Designing a minibinder for a manganese transport regulator

The target, a manganese transport regulator from Deinococcus: MRHQDLTPSTQDYLKHLLDLGEQVTPGRLAQHLQVKPPSVTGKLRHLQQQGLIQHTPYHTITLTETGRTLAQNIQRHHQLLTLYLHQVLGYSIEDAKREAETLEHHISEKLEDRLYALLGQPTEDLTGHPIQQRSSTP

The starting binder, 77 residues long: MSSSSSSSSFQRLLRKLLEEAREAARRKGAEDDPELVRDIRRAERIAAESSRNGPIDRSTLVEAIVILIELLVDLSS

In silico complex, binder last:
Amino acid sequence: MRHQDLTPSTQDYLKHLLDLGEQVTPGRLAQHLQVKPPSVTGKLRHLQQQGLIQHTPYHTITLTETGRTLAQNIQRHHQLLTLYLHQVLGYSIEDAKREAETLEHHISEKLEDRLYALLGQPTEDLTGHPIQQRSSTP
Amino acid sequence: MSSSSSSSSFQRLLRKLLEEAREAARRKGAEDDPELVRDIRRAERIAAESSRNGPIDRSTLVEAIVILIELLVDLSS
């Protein structure tokens, strides 16, 4: 399963679950995404049906290995696009993040490789977090 | 998940990338490169059509954006 086979909304959920890390509840996720709880509940059911998360009532949300791999690749797209838009095109950090959130769902691995090289093979994003390594599916 | 129309956001990015691509081509002396001219003209047509009151396919906007990013990356080499 490739990330491009998922809707942008679904990809966003996976990326943000990775970013939030452990002990993620549906309420915490809804608050982080600034969406209403019923939207989160429906999306989580969909993600679980696709084998991307595990979640039971009263428990935290866990990414499956497939879900984590997809989330890591999407996060890498986001990080490299944000760097490019900010450092090369002169977008503010906030605008670069906003535009990258949309574009990350649509770029290829080939373009990602070109951005990585152009940026000088960066090790950290704009906030000092490590750039996600590209994961191969186990 | 955008607070404003995502088509409007793509349109603004496309216009900014077109300006960047034209300037980069000028700085590199590549304004008469046939491939570059073709890609820029295509993106300009899409940008103009997206400003009109017609439906435009979101995938078409994204394709133009990605083409311009690739072009800008190539011109930066």

The site is mostly helical, with nonpolar and aromatic residues such as Tyr84, Leu89, Leu103 and Leu111 alongside charged Glu99 and Arg114. The binder meets it with helices 1 and 3. Residues numbered above 80 are the target's, and lower numbers are the binder's.

All structures and outcomes here come from computation, not measurement. Each design is built on and compared with the incumbent, the best so far, which stays unless outranked.

What does Ile69Val + Glu70Met do to the starting binder?

Prediction: Computed binding goes down. In helix 3, Ile69 rests against Tyr84 and Leu111, and Glu70 against Leu111. Valine shortens one side chain and methionine uncharges the other, but the new design cannot be placed reliably enough to trace the effects.

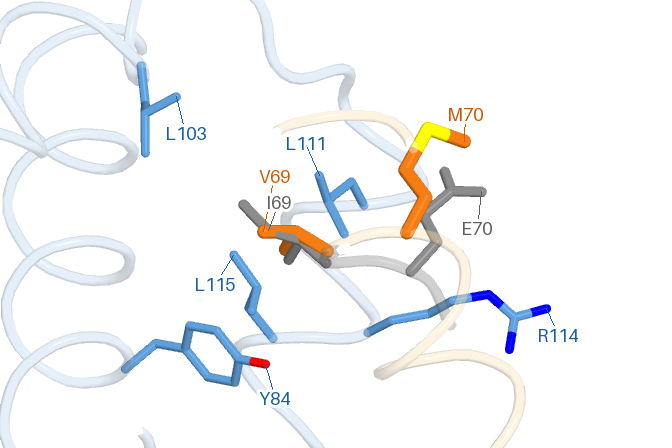
Ile69Val + Glu70Met near Tyr84, Leu111 and Arg114, with old side chains gray, new ones orange and target residues blue. The close-ups each come from a single predicted structure, whose polar contacts are dashed; the discussion ignores those that don't recur across predictions.

How does Leu13Tyr + Glu70Met fare?

Prediction: It ranks lower. Leu13, in helix 1, touches Tyr91, and tyrosine adds bulk and a hydroxyl there. With the new pose uncertain, contacts offer no explanation.

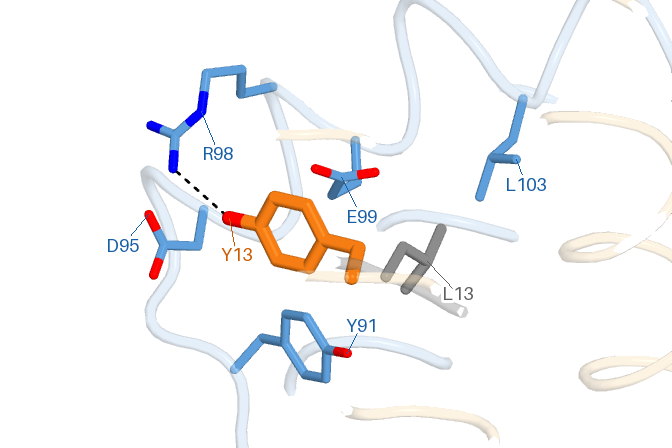
Leu13Tyr with target Tyr91, Glu99 and Leu103.

What follows from Lys16Phe + Leu72Val?

Prediction: A loss in computed binding. Lys16 only grazes Leu89 and Tyr91, as Leu72 does Tyr84. No dependable pose emerges for their replacements.

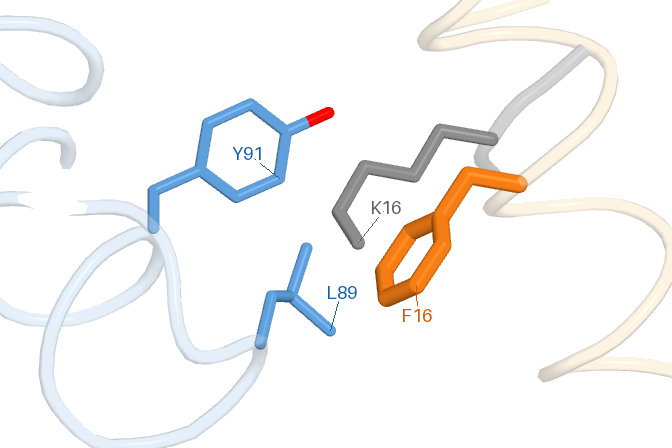
Lys16Phe beside target Leu89 and Tyr91.

What happens with Ser6Gly + Phe10Leu?

Prediction: Computed binding goes up sharply, making this the incumbent. Position 6 has no lasting target contact either way. Phe10 lies against Thr102, whereas Leu10 just brushes Glu99 and Thr102. A smaller side chain may let helix 1 settle better, but the contacts do not explain the gain or separate the substitutions.

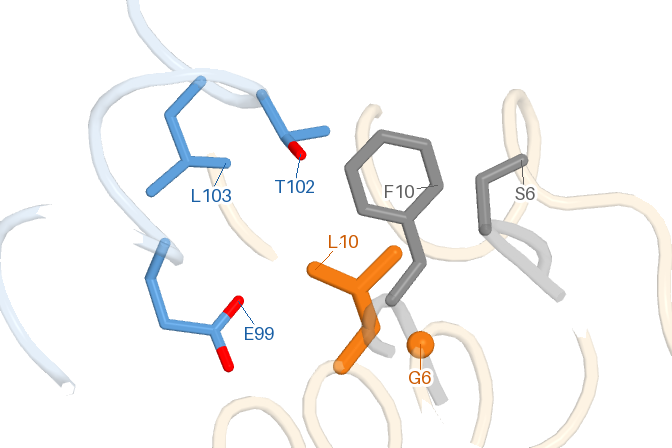
Ser6Gly + Phe10Leu with target Glu99, Thr102 and Leu103.

Where does Ile56Val + Val73Ile rank?

Prediction: Below the incumbent. Loop position 56 remains without a stable contact. Ile73 keeps valine's contact with Arg114 and adds Leu115, but Ile69 loses Leu111, perhaps because the extra bulk shifts nearby packing.

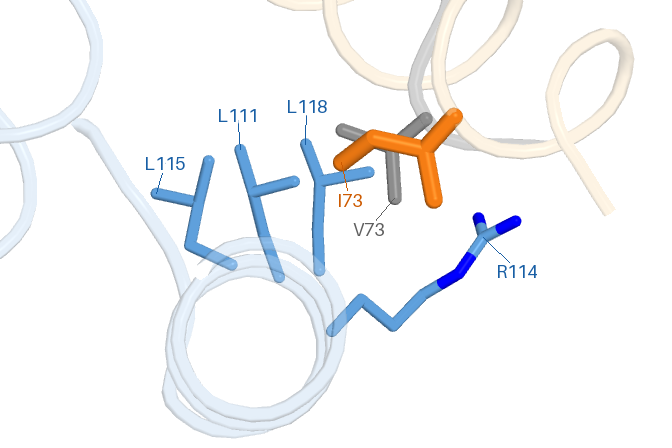
Val73Ile among target Leu111, Arg114, Leu115 and Leu118.

What about Arg58Asn + Val73Glu?

Prediction: A large loss. Arg58, in helix 3, hydrogen-bonds to Thr102, while Asn58 bonds to His106 instead. Glu73 gives up valine's contact with Arg114 and only skims Leu118, a poor partner for a charge. Ile69 again loses Leu111.

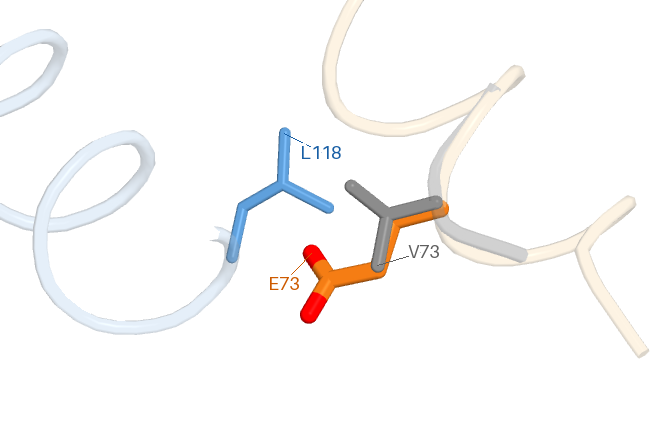
Val73Glu near target Leu118, with the old binder laid onto the new pose.

How does Leu13Ile + Asp74Asn compare?

Prediction: It ranks far lower. Leu13 contacts Leu85 and Tyr91 in the incumbent. Ile13 loses Leu85, touches Glu99 and Tyr91, and forms a backbone hydrogen bond to the latter. Asn74 reduces the salt bridge with Arg114 to a hydrogen bond, so lost charge pairing may contribute.

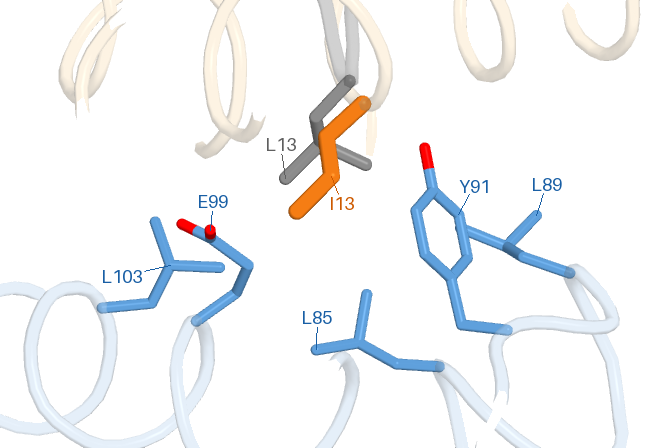
Leu13Ile with target Leu85, Tyr91 and Glu99.

What is the effect of Leu13Phe + Glu70Lys?

Prediction: Computed binding drops steeply. Phe13 keeps Tyr91 but trades Leu85 for Glu99 and Leu103. Ser9 loses its hydrogen bond to Glu99, and Lys16 and Leu17 leave Leu89. Lys70 still touches Leu111, though its positive charge may be unwelcome near Arg114.

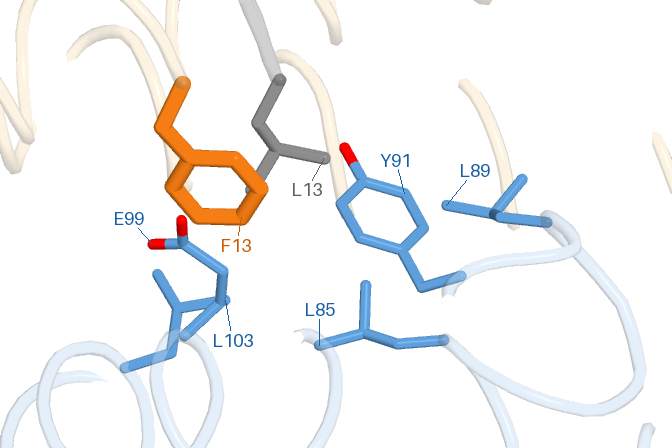
Leu13Phe with target Leu85, Tyr91, Glu99 and Leu103.

How does Leu13Tyr + Val62Leu do?

Prediction: A heavy loss. Larger side chains replace Leu13, against Leu85 and Tyr91, and Val62, against His106. Crowding is possible, but the pose is too uncertain to tell.

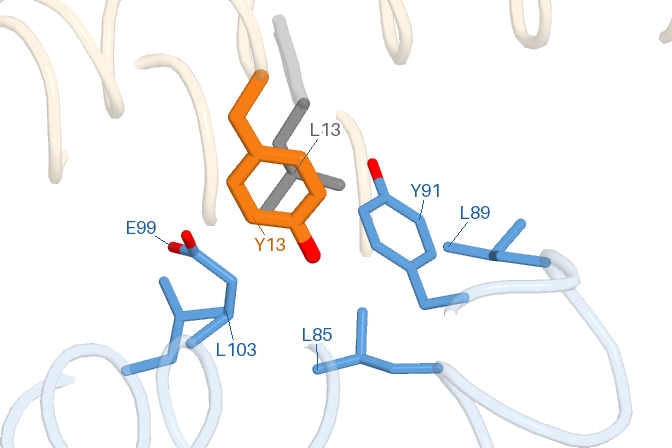
Leu13Tyr near target Leu85, Leu89 and Tyr91.

What comes of Val66Ala + Val73Ala?

Prediction: The design ranks much lower. Val66 lightly touches His106, Ile107 and Leu111, and alanine retains only the last. Position 73 moves from Arg114 to Leu118, and Arg58 loses its bond to Thr102. Helix 1 gains contacts, but the alanines may leave helix 3 too little packing surface.

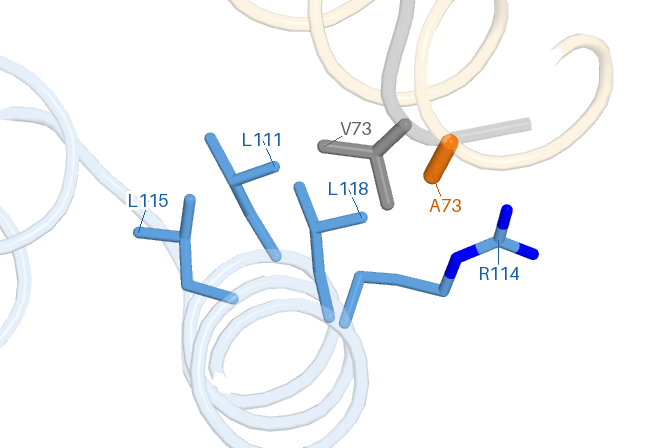
Val73Ala with target Arg114 and Leu118.

And Val73Trp + Asp74Trp?

Prediction: Computed binding goes down a long way. Trp73 meets Leu118 instead of Arg114, while Trp74 forfeits the salt bridge and finds no steady partner. Ile69 exchanges Tyr84 for Leu115, and the Arg58 bond to Thr102 disappears, suggesting that the big rings disturb helix 3.

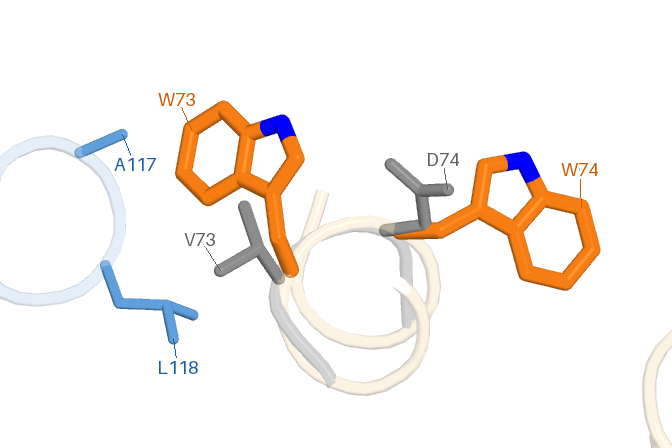
Val73Trp + Asp74Trp near target Ala117 and Leu118, with the old binder laid onto the new pose.

What does Leu10Thr + Glu70Ile bring?

Prediction: A large loss, which the contacts hardly explain. Thr10 still brushes Glu99 but no longer Thr102, and Ile70 touches Leu111 as glutamate does. Threonine's weaker helix preference or the missing negative charge could matter.

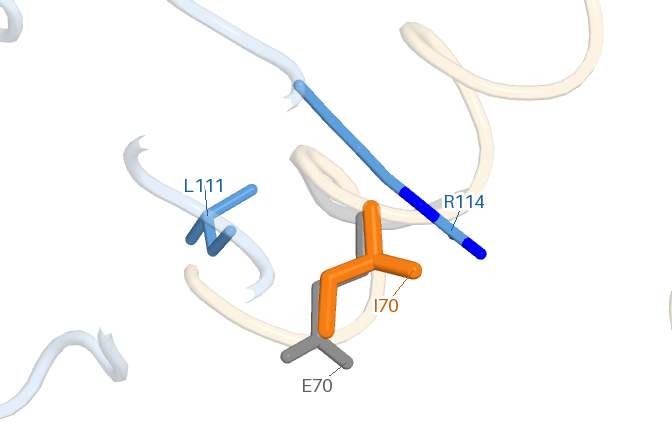
Glu70Ile beside target Leu111 and Arg114.

Where does Val66Ile + Asp74Glu land?

Prediction: About level, so the incumbent stays. Ile66 replaces valine's light contacts with firmer ones to Leu103 and His106. Glu74 preserves the salt bridge to Arg114. Both substitutions conserve the side chain's chemistry, which may be why they are tolerated.

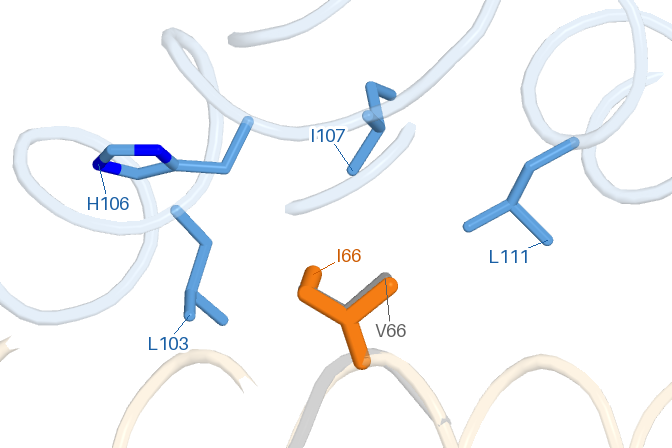
Val66Ile among target Leu103, His106, Ile107 and Leu111.

What happens with Ser9Ala + Leu17Ser?

Prediction: Computed binding goes up, and both substitutions are carried forward. The pose shifts. Position 9 swaps its hydrogen bond to Glu99 for contact with Thr102 and Leu103, which suits a methyl group. Position 17 leaves Leu89, and its new hydroxyl hydrogen-bonds to Tyr84. Arg12 pairs with Glu99, Leu10 reaches Leu103, and Leu13 turns from Leu85 and Tyr91 to Tyr84. The gain may reflect this whole reseating.

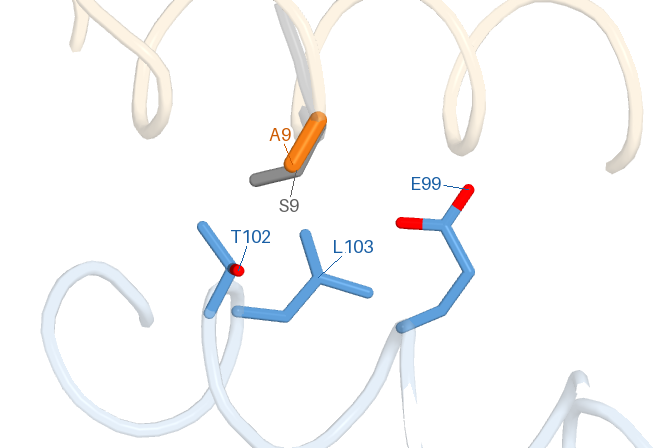
Ser9Ala with target Glu99, Thr102 and Leu103, the old binder laid onto the new pose.

How does Ser17Met + Ile69Leu compare?

Prediction: It ranks far lower. Met17 cannot keep the hydrogen bond to Tyr84 and only grazes Leu89. Ile69 now spans Tyr84, Leu111, Arg114, Leu115 and Leu118, but leucine holds just the first two, suggesting that shape matters beyond size. The pose shifts, taking Ala9 and Leu10 off Leu103.

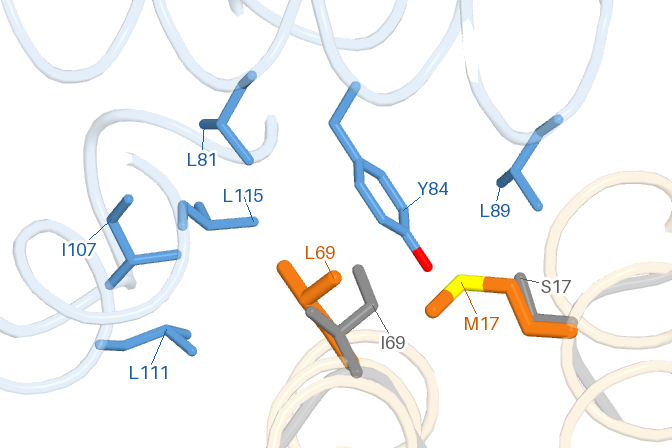
Ser17Met + Ile69Leu with target Tyr84, Leu89, Leu111 and Leu115, the old binder laid onto the new pose.

What does Leu10Glu + Glu20Gly do?

Prediction: Computed binding falls sharply. Leu10 sits against Leu103 and His106, whereas charged Glu10 contacts Thr102. Glu20 lies along Val88 and Leu89, while glycine scarcely reaches Leu89 and may loosen helix 1. In the shifted pose, Val66 also loses Lys110 and Leu111.

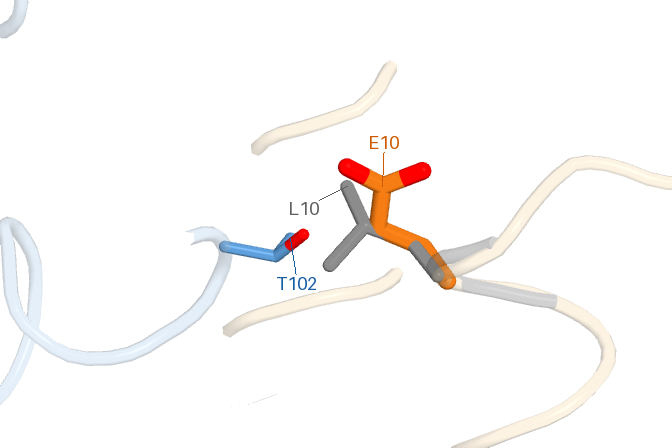
Leu10Glu near target Thr102, with the old binder laid onto the new pose.

How does Leu13Phe + Arg58Met fare?

Prediction: A gain, and a new incumbent. Phe13 keeps leucine's contacts with Tyr84 and Leu103 and adds Leu81, Leu85 and Leu89, apparently filling a hydrophobic pocket. Met58 settles against His106, which arginine only skims, although Ile69 loses Leu111. Phe13 appeared earlier in a losing design, so its value probably depends on the pose or the accompanying substitution.

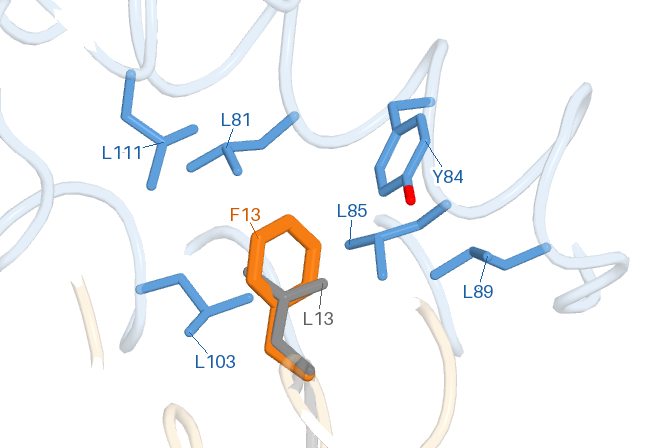
Leu13Phe among target Leu81, Tyr84, Leu85, Leu89 and Leu103.

This last design is the best overall, ranking far above the start with a confidently predicted interface. It carries Ser6Gly + Ser9Ala + Phe10Leu + Leu13Phe + Leu17Ser + Arg58Met.

Its sequence: MSSSSGSSALQRFLRKSLEEAREAARRKGAEDDPELVRDIRRAERIAAESSRNGPIDMSTLVEAIVILIELLVDLSS

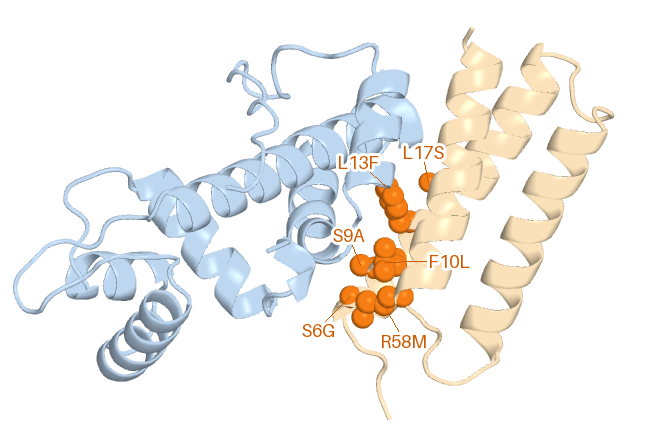
The final complex, with the target pale blue, the binder pale orange and side chains that differ from the start as orange spheres.

Because substitutions came in pairs, preferences at single positions are inferences. On helix 1, the predictions favor a small nonpolar Ala9 and a medium-sized Leu10 against Leu103, with aromatic Phe13 in the leucine-rich pocket. Around them, Arg12 pairs with Glu99, the small polar Ser17 bonds to Tyr84, and Glu20 covers Val88 and Leu89.

On helix 3, they favor Met58 against His106 and aliphatic side chains at 62, 65 and 66 against Leu111. Ile69 spans Tyr84, Arg114, Leu115 and Leu118, with Leu72 and Val73 also covering Leu118. Acidic residues are favored at 70 and 74, near Arg114, although the final interface does not feature the Asp74 salt bridge.

The predictions argue against polar residues at 10, tyrosine or isoleucine at 13, reshaping Ile69, resizing or charging Val73, and removing the negative charge at 70 or 74.